Mutating an antibody Fv against a Serratia toxin

The starting design is an antibody Fv whose VH and VL chains both rest on the target, a toxin from Serratia.

Target sequence: MKQTEMPAFRLTPQAQQDLLAIRHFTIEHWGQAQSRRYLEQLREVMQHLADMPEAGKAHFHDLGEEIRSFPYASHRIYYRSRPAGITVLAILHQAMVPHRHLEQQL

Starting design: VH: QVQLVQSGAEVKKPGSSVKVSCKASGYTSDTGILHWVRQAPGQGLEWMGIIITVLDLTYYNQRFKGRVTITADESTSTAYMELSSLRSEDTAVYYCARQDDNIIVIAYWGQGTLVTVSS VL: DIVMTQTPLSLSVTPGQPASISCRSSQSLVDSNGNTWLHWYLQKPGQSPQLLIYKVSNRYSGVPDRFSGSGSGTDFTLKISRVEAEDVGVYYCMQQLDTPLTFGQGTKLEIK

Structure prediction before any mutation:
């Protein structure tokens, strides 16, 4: 998070690992330049979600906790709202069964 | 494995800035996911912020509001932490600390840099 | 912010005897995948912190097996089965579930 104009999204440790895995995969398959461009686009999407948390699809819980998701290219970003932005919980490839991992484990 | 070497001790006047460097070397060629943590004399550890260098993403502890800037230069495998508007309360040892990517936990620490702020 | 509370803050132990340090978090440290983001660090005199135990109970590479961690949710314990002279220093628990990352106050272990 930058100083006064920081994007208001935070990354859980799992989301950090997901981004590192995405970088590894995209470098291996597309090369470094294309990987960097893709990661920059993911960052821009996460910033947009921090500015407009309601943009994603809601996945409501019994405990009142609201998890939302938003697709980008071959990935889906899972997050929850915060008073000043979002917390990104995971960034999963579309071929996975991401709602089973997040929605069932709560 | 991974070694983190920090710049040397500094003595600063109140109101000035300090920039501490942290150079990564060893098996991996990048700074990875790197944290800055400080420790005032005789006190505990205080997290200052994180940089995820491959995404150019930084997050700061709100207690430092606008005074901390964390950057990295991957061409030299070096990260930097700059703390501005120094006060006597900022006297501390400043550590850089890198996550072990296999476990996603801070495991590698620099030797620490003493910054003394006195009038 | 997640508050981490350690007890005791100071511990004086006869060599060869066990030691136990408690850490309590102000909220659960369990993430949505069931991982618990609680770690233990040792700072020996004049040294940088070093990782001992990660994610509650996993010993980091090179850490002696006399160190063990346990706990769940909000209550965690670090145990040293037989304290040795090299174990002196300050022990910190730390949570990595949410930013800002926060440490306990530290527990100073001394040999008497």
């Amino acid at each position: 998070m930058k100083q006064t104009e920081m994007p208001a999204f935070r990354l859980t440790p799992q989301a950090q690992q997901d981004l590192l895995a995405i970088r590894h995969f995209t470098i291996e398959h597309w090369g470094q330049a294309q990987s960097r461009r893709y990661l920059e686009q993911l960052r821009e999407v996460m910033q947009h979600l921090a500015d407009m948390p309601e943009a994603g699809k809601a996945h409501f819980h019994d405990l009142g906790e609201e998890i939302r998701s938003f697709p980008y290219a071959s990935h889906r970003i899972y997050y929850r709202s915060r008073p000043a932005g979002i917390t990104v919980l995971a960034i999963l490839h579309q071929a996975m069964v991401p709602h089973r991992h997040l929605e069932q484990q709560l | 494995q991974v070694q983190l070497v920090q710049s040397g001790a500094e003595v600063k006047k109140p109101g000035s800035s300090v920039k501490v460097s942290c150079k990564a070397s060893g098996y991996t060629s990048d700074t990875g996911i790197l944290h800055w943590v400080r420790q005032a004399p005789g006190q505990g550890l205080e997290w200052m912020g994180i940089i995820i260098t491959v995404l150019d993403l930084t997050y700061y502890n709100q207690r430092f509001k606008g005074r901390v800037t964390i950057t990295a230069d991957e061409s030299t495998s070096t990260a930097y932490m700059e703390l501005s508007s120094l006060r006597s309360e900022d006297t501390a040892v400043y550590y850089c600390a890198r996550q072990d990517d296999n476990i996603i936990v801070i495991a590698y620490w620099g030797q620490g840099t003493l910054v003394t702020v006195s009038s | 912010d997640i508050v981490m509370t350690q007890t005791p803050l100071s511990l004086s132990v006869t060599p060869g005897q066990p030691a136990s340090i408690s850490c309590r978090s102000s909220q659960s440290l369990v993430d949505s995948n069931g991982n618990t983001w609680l770690h233990w660090y040792l700072q020996k005199p004049g040294q940088s912190p070093q990782l001992l135990i990660y994610k509650v109970s996993n010993r980091y590479s090179g850490v002696p097996d006399r160190f063990s961690g346990s706990g769940s949710g909000t209550d965690f314990t670090l145990k040293i089965s037989r304290v040795e002279a090299e174990d002196v220093g300050v022990y910190y628990c730390m949570q990595q579930l949410d930013t800002p990352l926060t440490f306990g106050q530290g527990t100073k272990l001394e040999i008497k």

Numbering runs sequentially along each chain, and antibody residues always carry VH or VL. VH I33, I52, V54, L55 and I104 lie against the toxin's helices, while VH L57 and Y59 meet a strand at toxin F9. VL W37 and Q96 touch toxin P13, and VL D98 forms a salt bridge with toxin R10.

All structures and outcomes here are computed predictions, not measurements. Each step mutates the parent sequence, meaning the best design so far.

Is VH N102Y a gain or a loss for binding? Neither, by prediction. The asparagine has no lasting target contact, and the tyrosine only grazes toxin Q17. Neighbouring VH D101 picks up toxin L20, but the parent sequence stays.

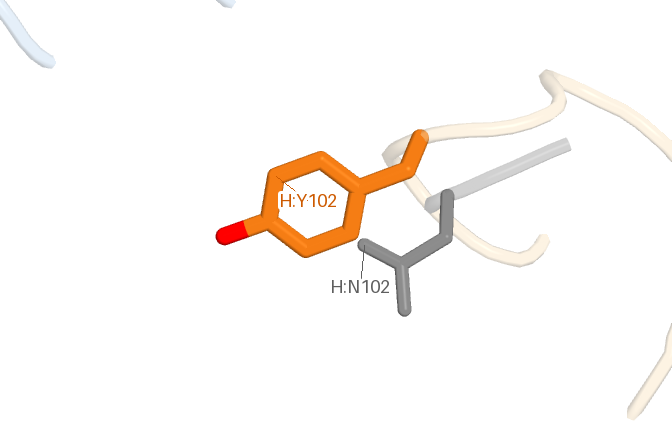
VH N102Y, with the old side chain gray and the new one orange; toxin residues, blue in close-ups, are too distant to appear. The close-ups each come from a single predicted structure, whose polar contacts are dashed; the text follows the consensus of the predictions, so the two can differ.

What is your call on VH Q99Y + VL W37Y: keep, cut or indifferent? Keep; predicted binding improves. At VH 99, a glutamine that brushes toxin Q16 becomes a tyrosine that hydrogen-bonds to it, while either ring at VL 37 lies against toxin P13. The longer, stiffer side chain at VH 99 may place its polar tip better, though this step cannot separate the mutations. Both enter the parent sequence.

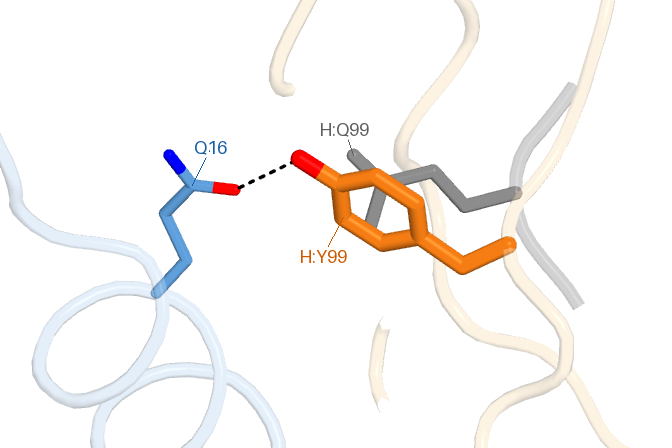
VH Q99Y beside toxin Q16.

Is the VH N102D + VH I104V variant a stronger binder? No, it is predicted to bind about as well, and is set aside. VH 102 still has no steady partner, and the smaller valine keeps the isoleucine's contacts with toxin P13 and Q17. VL T99 loses its backbone hydrogen bond to toxin R10 at no evident net cost.

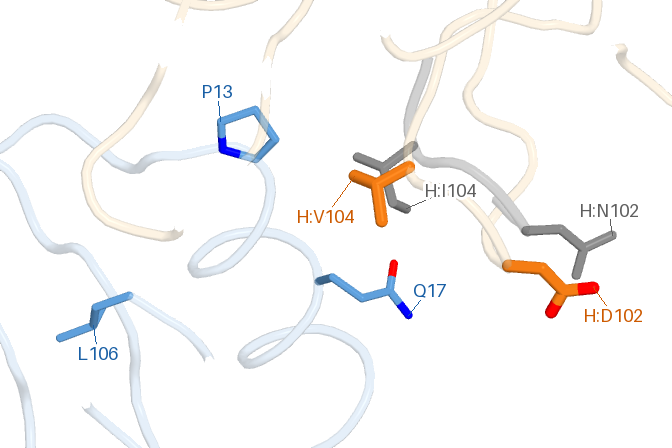
VH N102D + VH I104V with toxin P13, Q17 and L106.

Does VH L55Y + VH Y59I hold the target more tightly? No, its predicted grip is far looser, and the pair is dropped. In the parent sequence, VH L55 nestles against toxin L19 and L39, and VH Y59 hydrogen-bonds to the backbone of toxin F9. The variant cannot be placed reliably, so its contacts are unknown and neither mutation can be singled out.

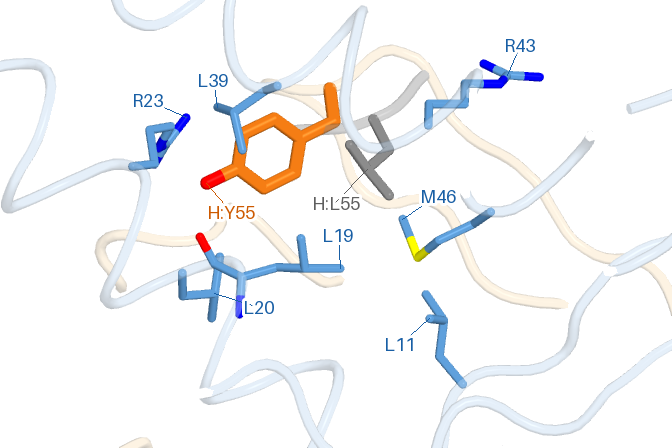
VH L55Y laid onto the parent sequence's pose, near toxin L19, L39, R43 and M46.

Would you call VH L57P + VL S32G a gain or a loss? A predicted loss, so neither is kept. The leucine leans on toxin F9 and R43, whereas proline only skims R43, and VH D56 loses its backbone hydrogen bond to that arginine. Glycine gives up the serine's faint contacts with toxin E65 and L89. Proline's short reach and constrained backbone are plausible causes, but it is not tested alone.

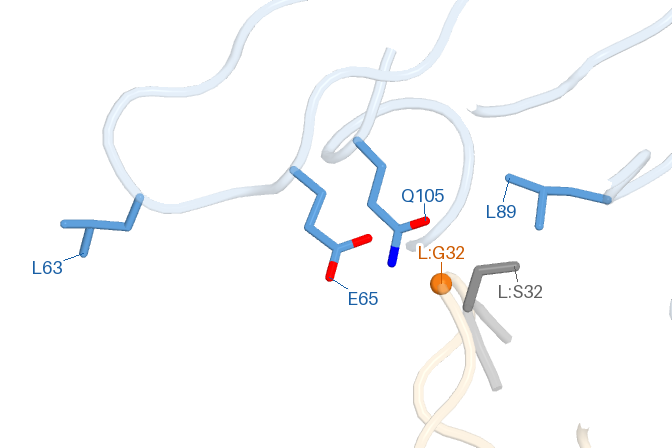
VL S32G with toxin L63, E65, L89 and Q105.

Keep, cut or indifferent for VL Y54F? Indifferent; computed binding is flat, and the parent sequence stands. Neither ring makes sustained contact with the toxin, so the hydroxyl seems to have no interface role.

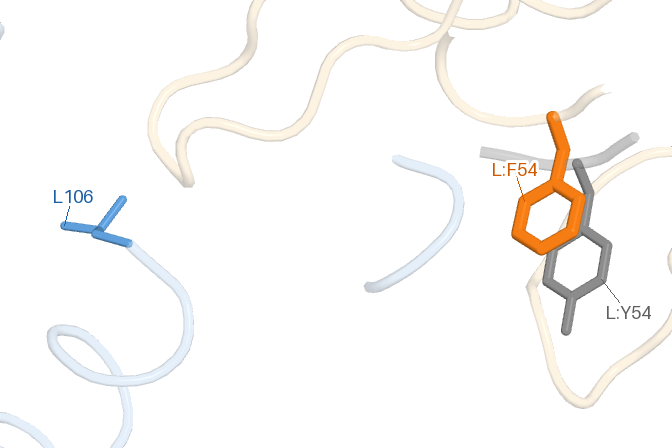
VL Y54F with toxin L106.

Does VH L57Y + VH Y99H make a stronger binder? No, it models about the same and is not adopted. VH Y57 trades the leucine's contact with toxin R43 for P7 and L11, stays against F9, and hydrogen-bonds to the F9 backbone. VH Y59 switches its own bond from that backbone to toxin R10. Meanwhile, histidine at VH 99 loses the hydrogen bond to toxin Q16, so a gain and a loss may be cancelling.

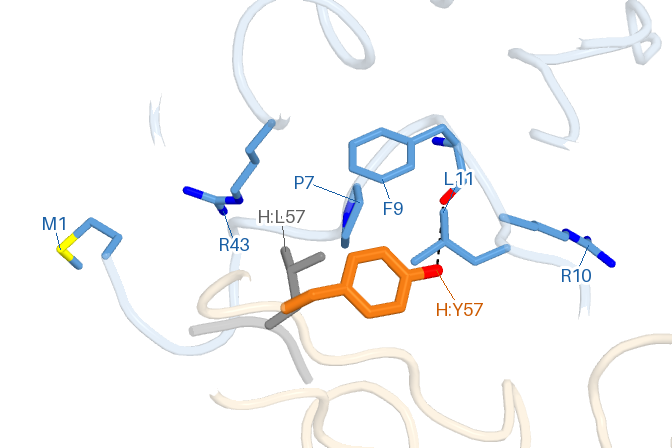
VH L57Y among toxin P7, F9, R10, L11 and R43.

Does VH L55V + VL N33Q grip more tightly? No, its predicted grip stays similar, and the parent sequence is unchanged. Valine keeps toxin L19 and the backbone hydrogen bond to toxin R43, but rests against R43 in place of L39. At VL 33, light contacts with toxin Q14 and L102 give way to packing against Q105 and L106. A smaller aliphatic residue seems tolerable at VH 55, at least in this pairing.

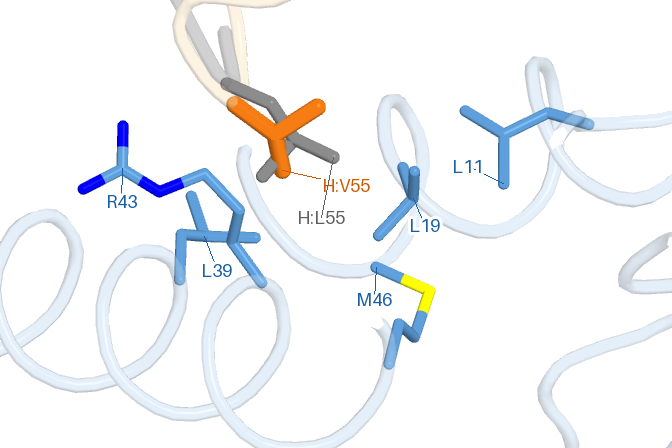
VH L55V among toxin L11, L19, L39, R43 and M46.

Is VH N102M + VL D98Q a gain or a loss, in your view? A computed loss, and the pair is discarded. VH 102 remains without a stable contact, while neutral glutamine at VL 98 gives up the salt bridge to toxin R10. The missing charge is the likelier cause, and a new contact between VH L57 and toxin P7 does not compensate.

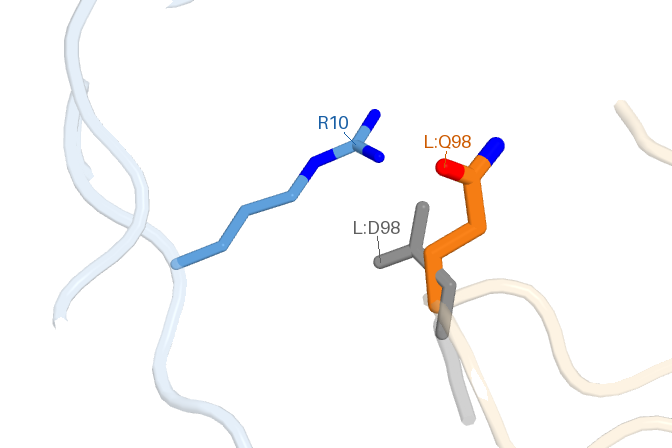
VL D98Q beside toxin R10.

What about VH N102I + VL D98E: keep, cut or indifferent? Indifferent; predicted binding is level, and neither carries forward. Again neither new side chain holds a contact, the salt bridge to toxin R10 goes, and VH L57 gains toxin P7. Contacts therefore do not explain the difference from the previous step, though glutamate may retain some longer-range attraction to the arginine.

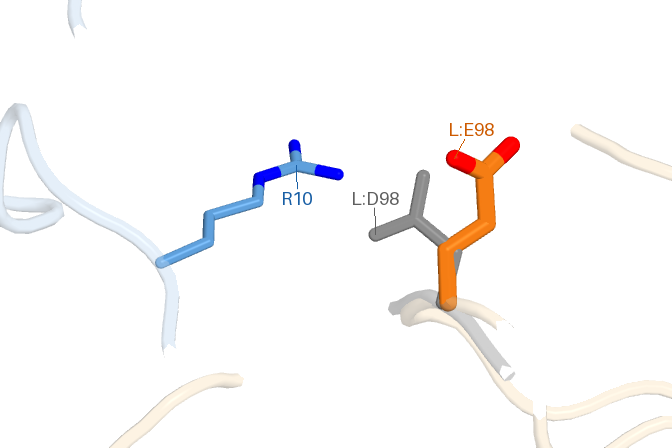
VL D98E beside toxin R10.

Is VH Y59I alone a stronger binder? No, it is predicted to be far weaker and is rejected. Isoleucine has no hydroxyl to bond to the backbone of toxin F9 and finds no other steady contact, while VH V54 loses toxin L39. This mutation could by itself account for the large loss seen when it is paired with VH L55Y.

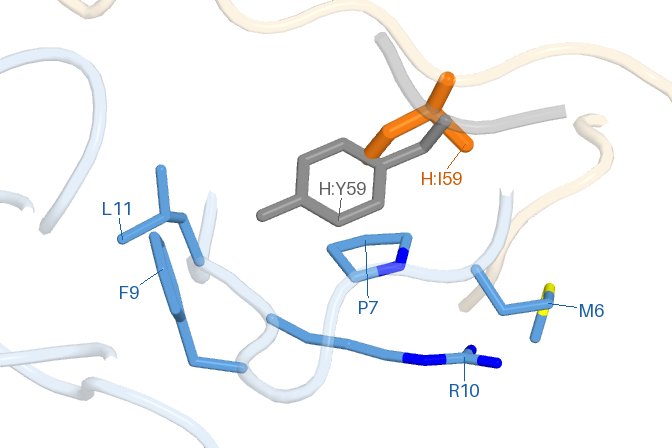
VH Y59I with toxin M6, P7, F9, R10 and L11.

Does VL D31N + VL S32F hold on more tightly? No, the modelled hold is similar, so the parent sequence stays. VL 31 engages nothing in either form. Where the serine just brushes toxin E65 and L89, phenylalanine settles against I67, L89 and L106, but VH V54 loses toxin L39. Extra hydrophobic contact in one place need not improve the whole interface.

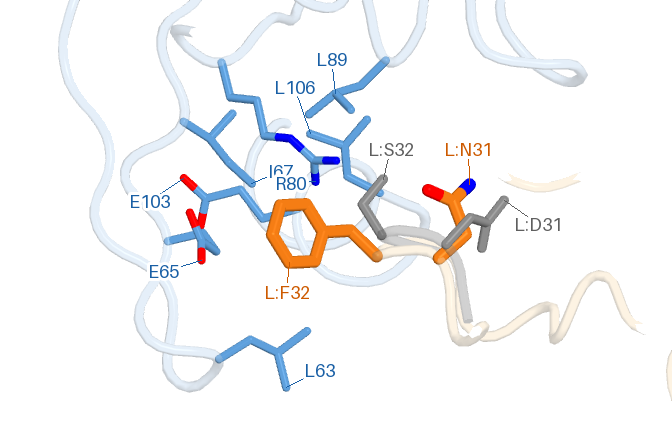
VL D31N + VL S32F near toxin E65, I67, L89 and L106.

Would you expect a gain or a loss from VH V54F? A large predicted gain, and it joins the parent sequence. Phenylalanine keeps the valine's contacts with toxin L20, R23 and L39 and adds L19, probably filling this largely hydrophobic patch more fully. The pose shifts: VH L57 reaches toxin P7, and VH I52 leaves toxin Q16. VH D56 swaps its backbone bond to toxin R43 for a salt bridge with R36, near the like-charged toxin E40.

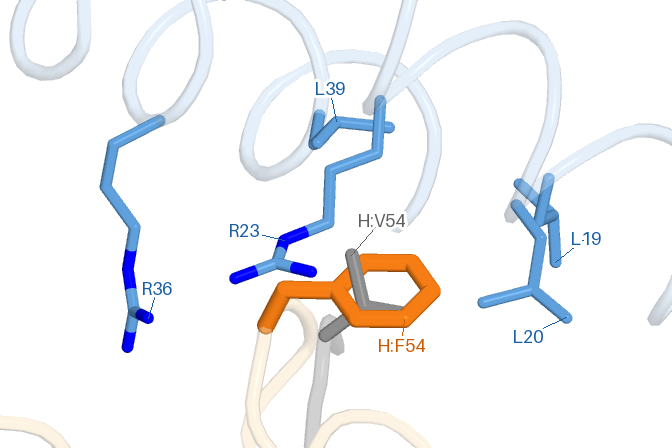
VH V54F among toxin L19, L20, R23, R36 and L39.

How would you call VL Q96N: keep, cut or indifferent? Indifferent; computed binding is flat, and glutamine stays. The shorter amide hardly reaches toxin P13, which glutamine rests against. The pose shifts, perhaps compensating with hydrogen bonds from the VH N102 backbone to toxin Q17 and from VL N33 to toxin Q14.

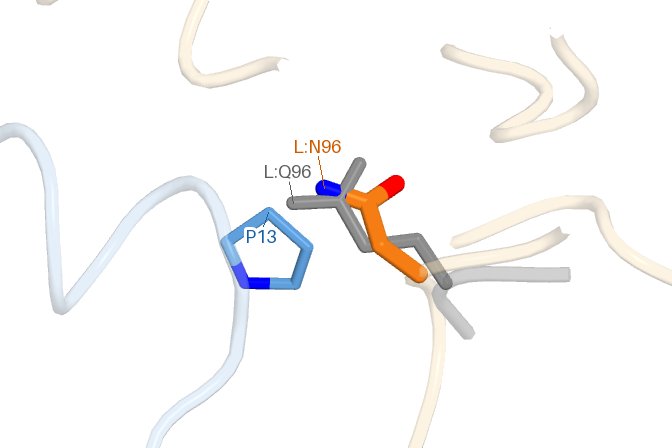
VL Q96N beside toxin P13.

Is the VL Y37W variant a stronger binder? No, it is predicted to bind about as well, and tyrosine remains. Both rings sit against toxin P13, and added contacts from VH N102 and I104 bring no clear benefit. This reversal suggests that VH Q99Y supplies the gain in the earlier pair, although the background has since changed.

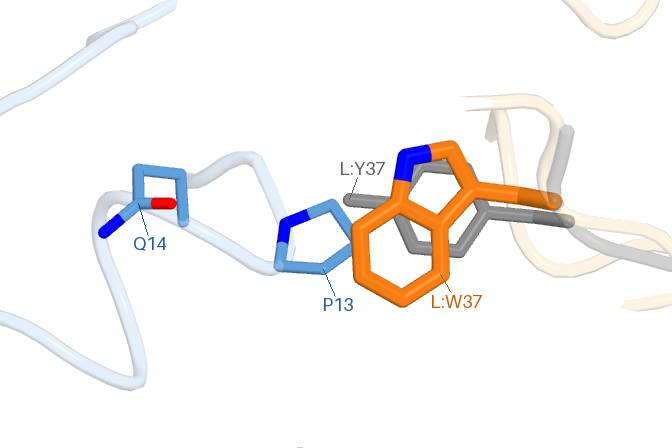
VL Y37W with toxin P13 and Q14.

Does VH L55Y + VH L57D tighten the hold? No, the predicted grip loosens greatly, and both are dropped. Tyrosine keeps toxin L19 and L39 and bonds to the L39 backbone. Aspartate forms a salt bridge with toxin R43 but abandons the leucine's packing against P7 and F9. The pose shifts, with VH D56 losing its bridge to toxin R36 and VH E74 gaining one to toxin R23. Crowding at VH 55, lost nonpolar contact at VH 57, or both may outweigh the new bonds.

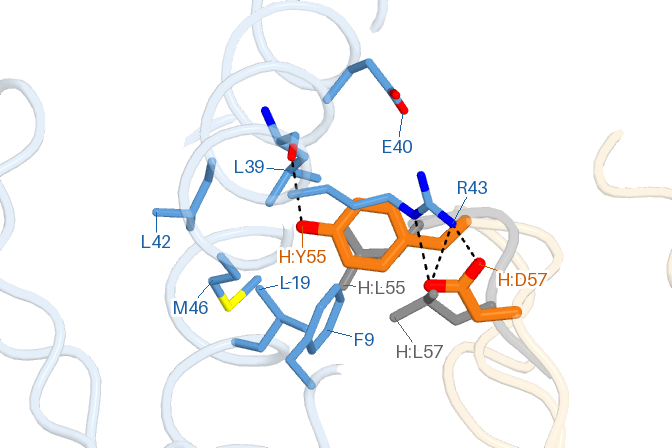
VH L55Y + VH L57D near toxin F9, L19, L39 and R43.

Is VH L57Y + VL V30L a gain or a loss? A predicted gain, and both enter the parent sequence. Tyrosine keeps toxin P7 and F9, exchanges R43 for L11, and takes over from VH Y59 in bonding to the toxin F9 backbone. VH L55 adds packing against toxin R43 and M46, and VH D56 regains its backbone bond to toxin R43. VL 30 has no steady contact before or after, so the tyrosine is the likelier contributor, though it is not isolated.

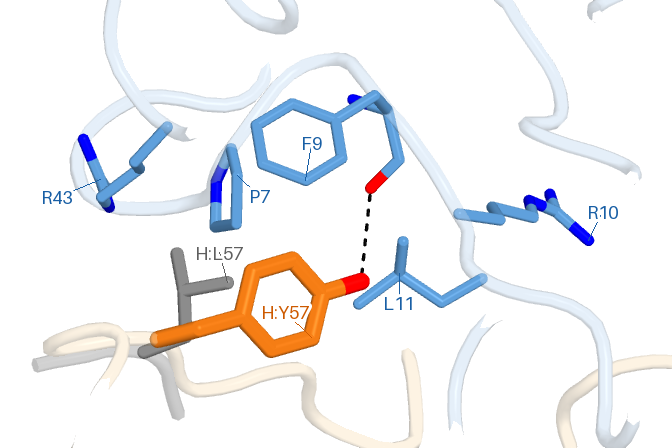
VH L57Y with toxin P7, F9, R10, L11 and R43.

The best design overall carries VH V54F + VH L57Y + VH Q99Y + VL V30L + VL W37Y. It is predicted to bind far better than the start, with a confidently modelled interface.

Final design: VH: QVQLVQSGAEVKKPGSSVKVSCKASGYTSDTGILHWVRQAPGQGLEWMGIIITFLDYTYYNQRFKGRVTITADESTSTAYMELSSLRSEDTAVYYCARYDDNIIVIAYWGQGTLVTVSS VL: DIVMTQTPLSLSVTPGQPASISCRSSQSLLDSNGNTYLHWYLQKPGQSPQLLIYKVSNRYSGVPDRFSGSGSGTDFTLKISRVEAEDVGVYYCMQQLDTPLTFGQGTKLEIK

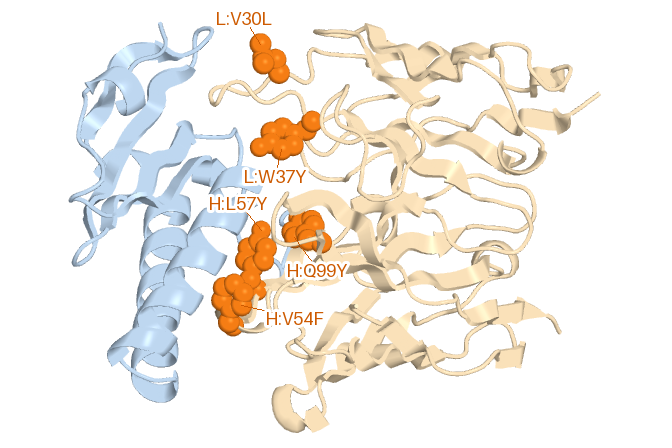
The whole final complex, with the toxin pale blue, the Fv pale orange and side chains that differ from the start as orange spheres.

Against this toxin, the predictions favor a large aromatic residue at VH 54 for toxin L19, L20, R23 and L39, beside an aliphatic one at VH 55. They favor tyrosines at VH 57 and 59 to cover toxin M6 through L11 and bond to the strand's backbone, and probably another at VH 99 to reach toxin Q16. An acidic residue at VL 98 appears to suit toxin R10, while toxin P13 accepts tyrosine or tryptophan at VL 37 and isoleucine or valine at VH 104.

The clearest mutation to avoid is VH Y59I. Paired mutations also argue, less directly, against proline or aspartate at VH 57, tyrosine at VH 55 and removing the charge at VL 98. The predictions show little to gain at VH 102 or VL 54, whose side chains scarcely meet the toxin.